User: The target is a pyridoxamine 5'-phosphate oxidase-like domain-containing protein from Eggerthellales.

Target sequence: MEPKEQLAEVMKNTSLIALASSVEDLPNVRILDIFFDEKQNVVVFPTSALSLKVKEFEANDTVAFTTIPQGPGPVVRVQNATVSKSDWSIDEIKDTLIAHRPGFEMMLKGFGENVVVYEVSFTKALIAEKGQKTIVEL

Starting minibinder: SHEALFEAALARIEDPEQKAAFRKGYANFVRVFREYAREKGLGLTPAESSRHISYYLRIAIRVYVD

This is the structural model for those sequences.
Amino acid sequence: MEPKEQLAEVMKNTSLIALASSVEDLPNVRILDIFFDEKQNVVVFPTSALSLKVKEFEANDTVAFTTIPQGPGPVVRVQNATVSKSDWSIDEIKDTLIAHRPGFEMMLKGFGENVVVYEVSFTKALIAEKGQKTIVEL
Amino acid sequence: SHEALFEAALARIEDPEQKAAFRKGYANFVRVFREYAREKGLGLTPAESSRHISYYLRIAIRVYVD
């Protein structure tokens, strides 16, 4: 399997990531519900426009993330990524989110308000599996 | 319980406006879930209902609180 195909395979099967942010050298780490858009090679996630994470991203848009392994399979790690507000609305990505995390359907029926969409873009990723490391340039 | 999970999450919100919005969303979500379960005839025990509500609430916490 070619490295870019392996990256897309891992990311398409990932519904959660751990994302690191920082403001003035103070780091923070969160678990995010995501999907990967293979056409643009971006991670996509919903969040509240009112949340602390949005304020952090506005202050410093440099982030890093790791996928969360569910077994011995490959992990994707990205160190120097950019987080930005997406042009997509929650309504435009809702069906894709529900396909990756069915619980979003019910959650959005109750909560729903102030949900915005963010993207994480990157040009380099590390794929780690069983002591093997592969760098993917995008 | 879903109530305990909600209270723990609510305590993490410092801004009063955000706290009020989260409280309103939770109340609305619990109502919508119970209407859905009744409409679909799911016949959930209280324990089963609480597990479902907690599952959805954890998603909301990641979106709104974390």

All structures, and all verdicts on whether a substitution strengthens, weakens or maintains binding, are computed rather than measured. How does Y56M+R62Q fare?

Reply: This candidate is predicted to bind more weakly, so the parent sequence stays. In binder helix 3, Arg62 forms a salt bridge with target Asp33, whereas Gln62 offers hydrogen bonds to Asp33 and the Ile31 backbone. Met56 keeps the tyrosine's contact with target Met106 but loses Gly103. Either the lost charge pair or the reduced packing could be responsible.

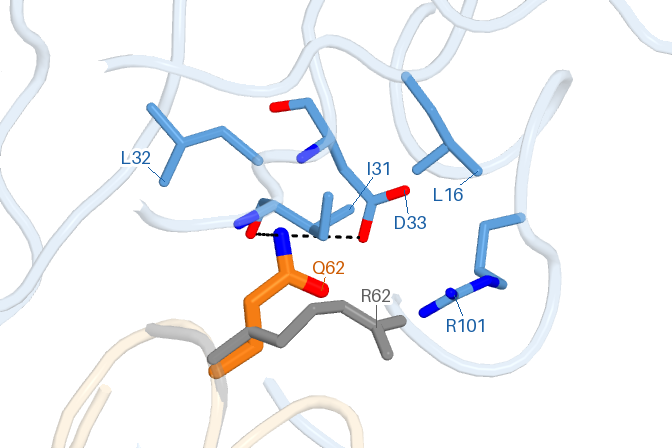
R62Q near target Ile31, Asp33 and Arg101, with the old side chain gray, the new one orange and target residues blue. Only one of the repeated predictions is pictured each time, with dashes for its possible hydrogen bonds; a bond that most other predictions lack is treated as absent in the text.

User: What about D66K, at the binder's C-terminus?

Reply: Weaker binding is predicted, and Asp66 is retained. Its backbone hydrogen-bonds to target Arg30 and Lys53, while Lys66 only grazes Arg30. Binder Arg62 also loses its backbone bond to Lys53. A positive side chain is probably unwelcome beside these basic residues.

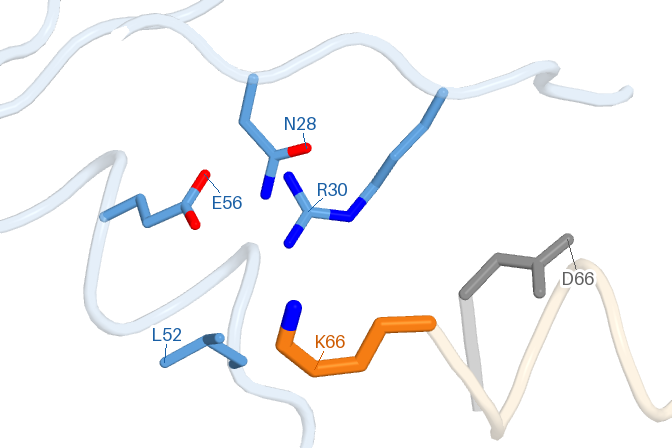
D66K with target Arg30, Leu52 and Glu56.

User: What does Y55V do?

Reply: Predicted binding is about the same, and the parent sequence stands. Tyr55 in binder helix 3 rests against target Gly103, while valine finds no lasting contact, suggesting that the ring contributes little.

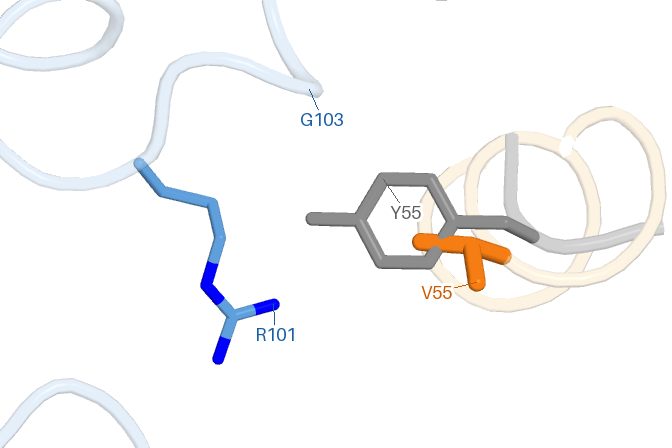
Y55V beside target Arg101 and Gly103.

User: And V63I+Y64F?

Reply: The pair is expected to bind much like the parent sequence and is not adopted. At the end of binder helix 3, Ile63 keeps valine's contacts and adds target Met107. Phe64 still lies against target Ser48, Phe111 and Val115 but lacks the hydroxyl that bonds to the Glu113 backbone. Both changes may be minor, or they may cancel.

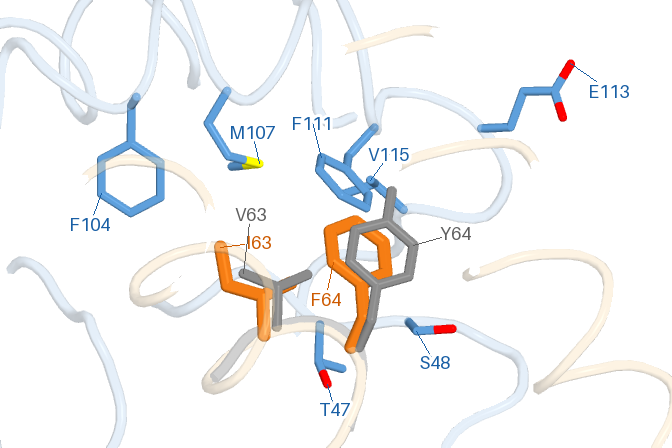
V63I+Y64F among target Ser48, Met107, Phe111 and Glu113.

User: How does I59R compare?

Reply: It is predicted to bind more weakly and is dropped. Ile59 in binder helix 3 nestles against target Arg101, Gly103, Phe104 and Met107. Arginine gives up that packing and brings a positive charge near Arg101, both likely penalties on this largely nonpolar patch.

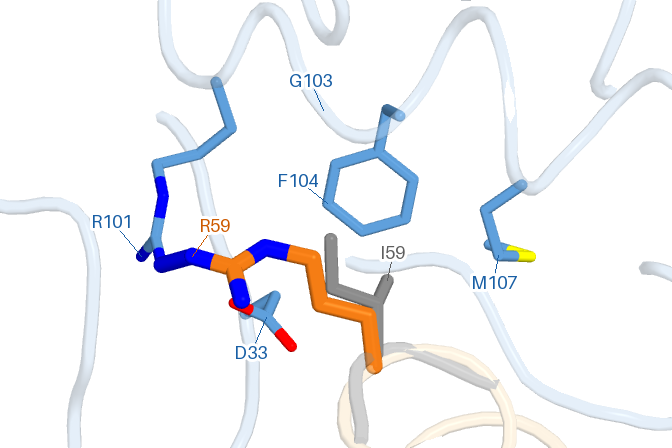
I59R with target Arg101, Phe104 and Met107.

User: What happens with A60S?

Reply: The prediction is weaker binding, so alanine stays. Ala60 in binder helix 3 touches target Met107 and Phe111. Serine keeps only Phe111, and binder Val63 loses target Phe104. A polar hydroxyl plausibly suits these greasy surroundings less well than a plain methyl group.

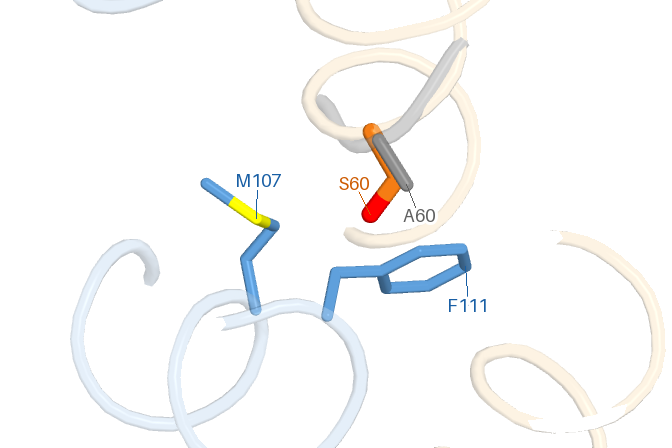
A60S beside target Met107 and Phe111.

User: And Y36W, in binder helix 2?

Reply: Modelled binding hardly changes, and tyrosine remains. Either ring leans on target Met106, and the larger one finds no additional partner.

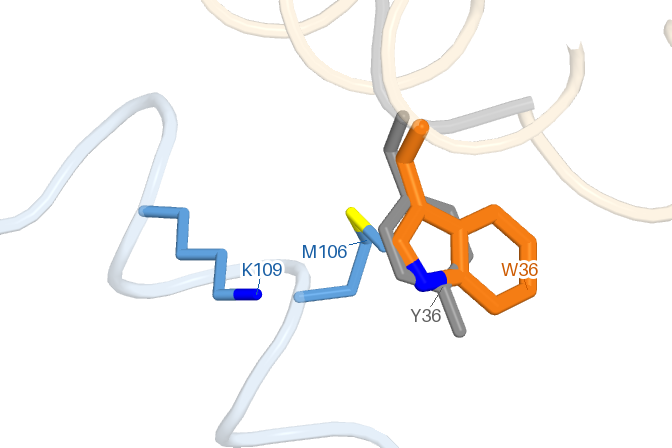
Y36W near target Met106 and Lys109.

User: What is the effect of V63A?

Reply: This candidate is expected to bind more weakly and is set aside. The binder's backbone hydrogen bonds to target Thr47, Ser48 and Lys53 survive, but alanine loses valine's packing against Pro46, Thr47 and Phe104. Binder Ala60 also loses target Met107, and binder Tyr64 its bond to target Glu113. The site seems to need nonpolar bulk as well as backbone pairing.

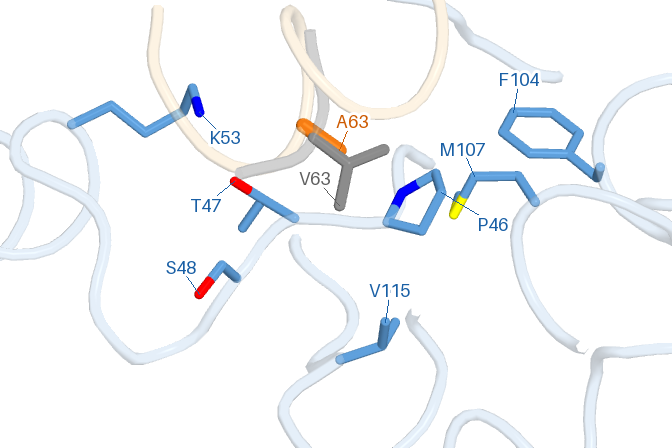
V63A among target Pro46, Thr47, Ser48 and Phe104.

User: How about A60V?

Reply: Binding is predicted to weaken, so Ala60 stays again. Valine touches the same target residues, Met107 and Phe111, and neighboring binder residues even gain contacts, so the contacts do not explain the result. A branched side chain may be awkward where the helix approaches the target so closely.

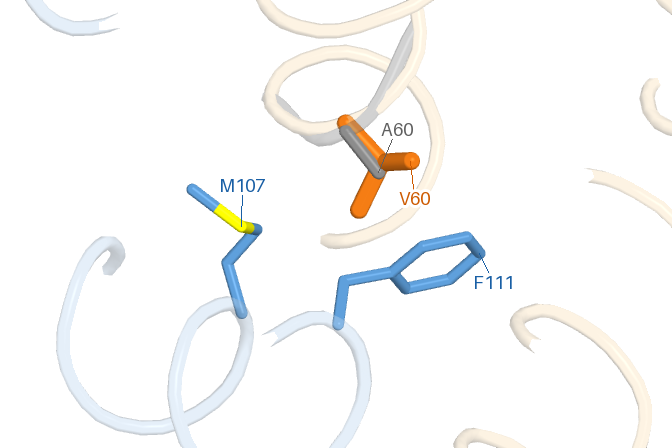
A60V with target Met107 and Phe111.

User: What does Y26R do?

Reply: It leaves predicted binding essentially unchanged and is not kept. Tyrosine and arginine alike only brush target Phe111 from binder helix 2, so this position appears peripheral.

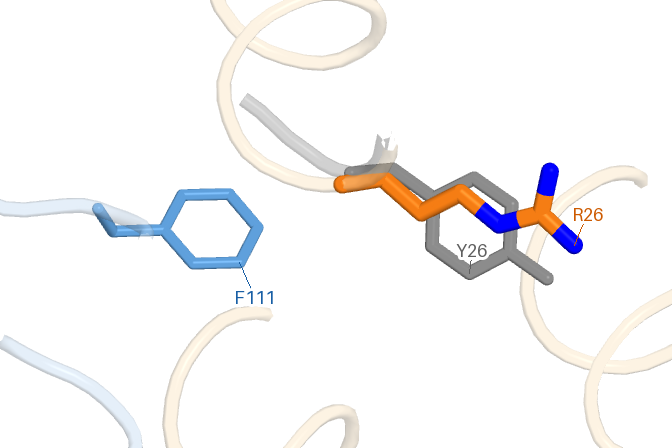
Y26R near target Phe111.

User: And I59L?

Reply: This candidate is predicted to bind more tightly and becomes the parent sequence. Leu59 keeps target Arg101, Gly103 and Phe104, though it loses Met107 in this model, so added contacts cannot account for the gain. Leucine branches farther from the backbone and generally favors helices more than isoleucine does, which may help it settle here while staying nonpolar.

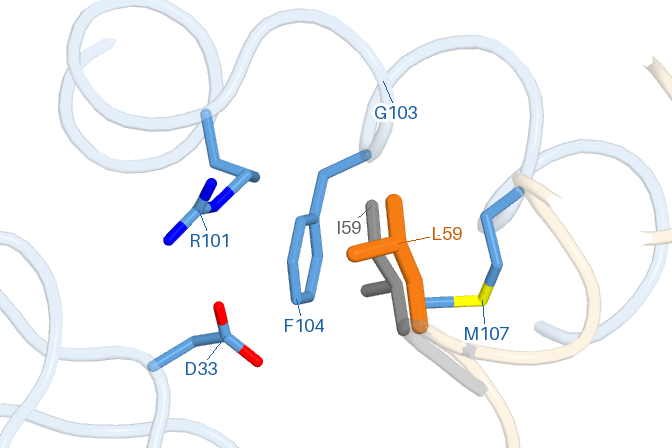
I59L with target Arg101, Gly103, Phe104 and Met107.

User: How does F29L fare?

Reply: Tighter binding is predicted, and Leu29 joins Leu59 in the parent sequence. In binder helix 2, Phe29 spans target Met106, Met107, Gly110 and Phe111, while leucine touches just Met106 and Phe111. The contacts alone give no reason for the improvement, though a smaller hydrophobic side chain might let the helices fit together more comfortably.

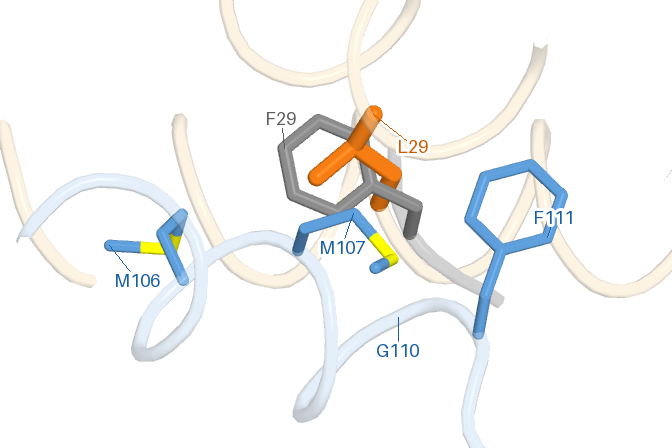
F29L beside target Met106, Met107, Gly110 and Phe111.

User: What about Q18L+V63L?

Reply: The pair is predicted to bind more tightly, and both substitutions are carried forward. In binder helix 2, Leu18 gives up glutamine's hydrogen bond to the target Leu50 backbone but still lies against that residue. Leu63 preserves valine's backbone bonds and packing while reaching target Met107 and Val115. Next door, binder Tyr64 loses Val115 and trades hydrogen bonds to the target backbone at Gly112 and Glu113 for bonding at Phe111. Better hydrophobic fit is plausible, but neither substitution can be credited alone.

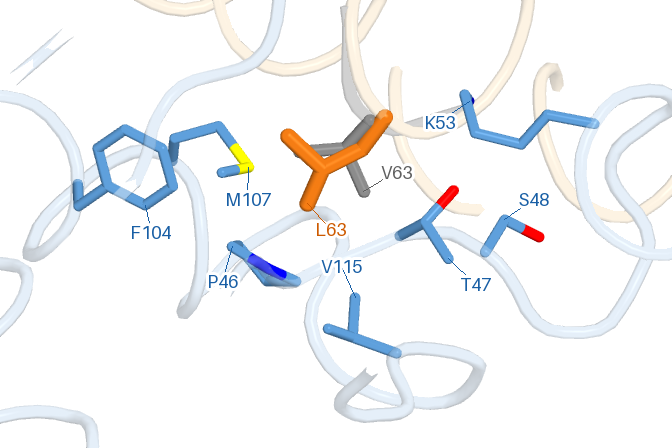
V63L among target Pro46, Phe104, Met107 and Val115.

User: What does A60V do in this parent sequence?

Reply: Here it is predicted to bind far more weakly, and it is rejected. Valine still meets target Met107 and Phe111, but binder Tyr56 and Leu59, which both touch Met107 in the current parent sequence, lose it, and binder Leu57 loses Phe111. The extra bulk probably props helix 3 away from the target.

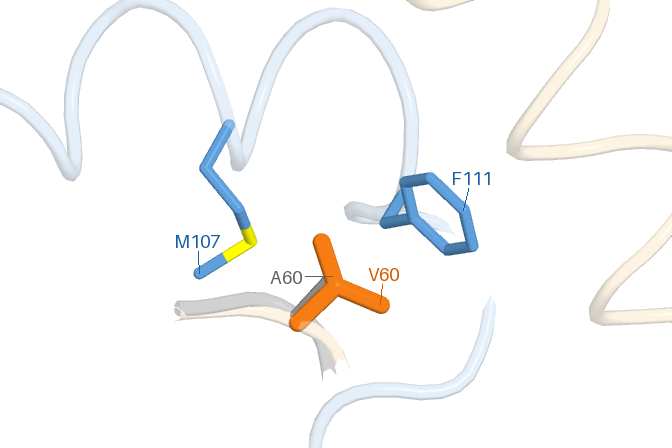
A60V beside target Met107 and Phe111.

User: And E17K?

Reply: Computed binding stays level, so Glu17 remains in binder helix 2. Glutamate rests on target Leu50, which lysine scarcely reaches, while binder Asp15 gains a salt bridge with target Lys55. These shifts may be small or may offset each other.

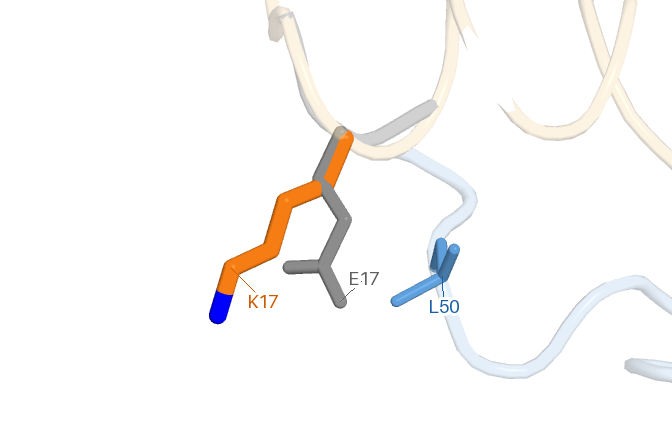
E17K near target Leu50.

User: How does D66E compare?

Reply: No real change in binding is predicted, and aspartate is kept. Glu66 holds the backbone hydrogen bond to target Arg30 but loses that to Lys53. Given the poorer result with lysine, negative charge or the Arg30 bond seems more important than this residue's link to Lys53.

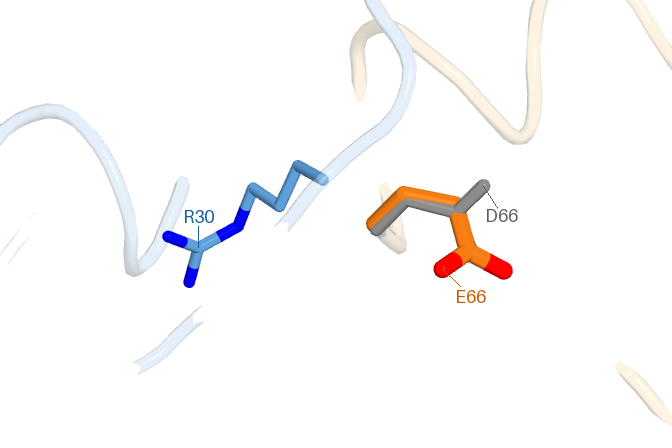
D66E with target Arg30.

User: What happens with Y55D+L63V?

Reply: This candidate is expected to bind about as tightly as the parent sequence, which stays. Asp55 loses tyrosine's contact with target Gly103, and Val63 no longer reaches target Met107 or Val115, although binder Tyr64 regains Val115. Valine thus looks adequate, which cautions against attributing the earlier paired gain to Leu63 alone.

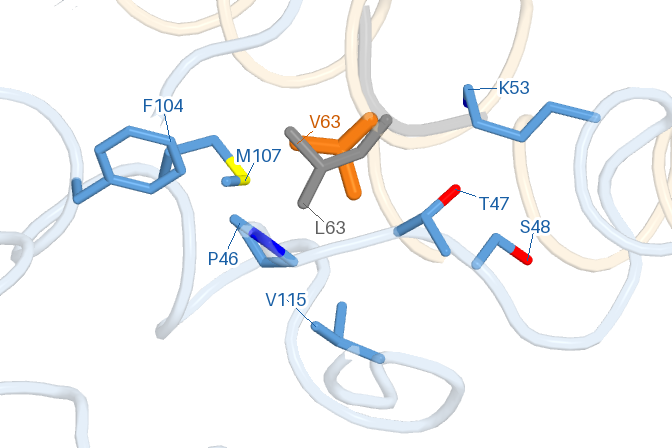
L63V among target Pro46, Phe104, Met107 and Val115.

User: What about D15R, in the loop before binder helix 2?

Reply: Predicted binding is similar, and the substitution is not taken up. Aspartate only skims target Leu50 and Lys55. Arginine hydrogen-bonds to the Leu50 backbone and lies along Lys55, but repulsion between the positive charges may cancel that benefit.

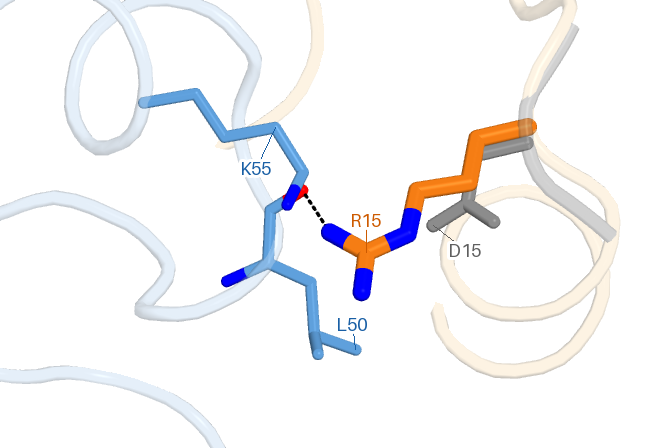
D15R near target Leu50 and Lys55.

User: And E17M+F33W?

Reply: The pair makes little difference to predicted binding, so the parent sequence stands. Both sit in binder helix 2. Met17 has less contact with target Leu50 than glutamate does, and Trp33 meets target Met106 just as phenylalanine does.

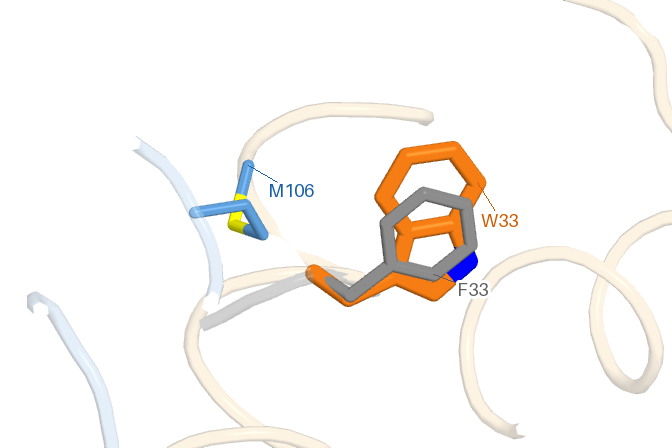
F33W beside target Met106.

User: Which candidate is best overall?

Reply: The one carrying Q18L+F29L+I59L+V63L, which is predicted to bind far more tightly than the start and has a confidently modelled interface.

Its sequence: SHEALFEAALARIEDPELKAAFRKGYANLVRVFREYAREKGLGLTPAESSRHISYYLRLAIRLYVD

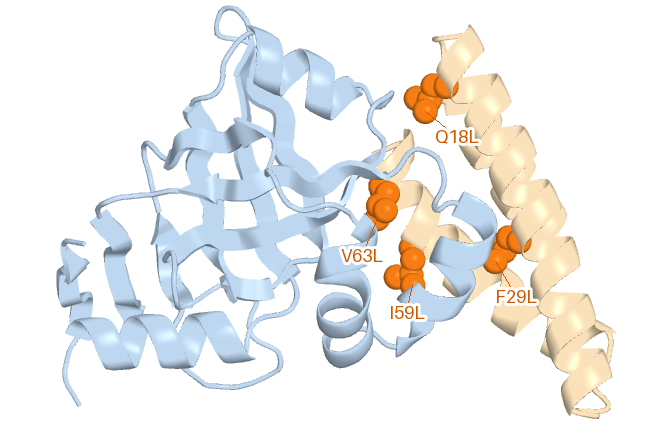
The whole final complex, with the target pale blue, the binder pale orange and side chains that differ from the start as orange spheres.

User: What does this target want from a binder?

Reply: The predictions favor a closely fitted hydrophobic face against target Phe104, Met106, Met107 and Phe111. On the binder, leucine is preferred to phenylalanine at 29 and to isoleucine at 59, while position 60 does best as alanine. Position 63 suits an aliphatic side chain such as leucine or valine, with its backbone hydrogen-bonded to target Thr47, Ser48 and Lys53 and an aromatic neighbor at 64.

Beside that face, they favor an acidic binder residue at 66, near target Arg30 and Lys53. They also support keeping binder Tyr56 and the salt bridge from Arg62 to target Asp33, although those are only tested together. Binder positions 15, 17, 26, 33, 36 and 55 tolerate the substitutions tried, without gain. The choices to avoid are positive charge at 59 or 66, alanine at 63, and a polar or, especially, a bulkier side chain at 60.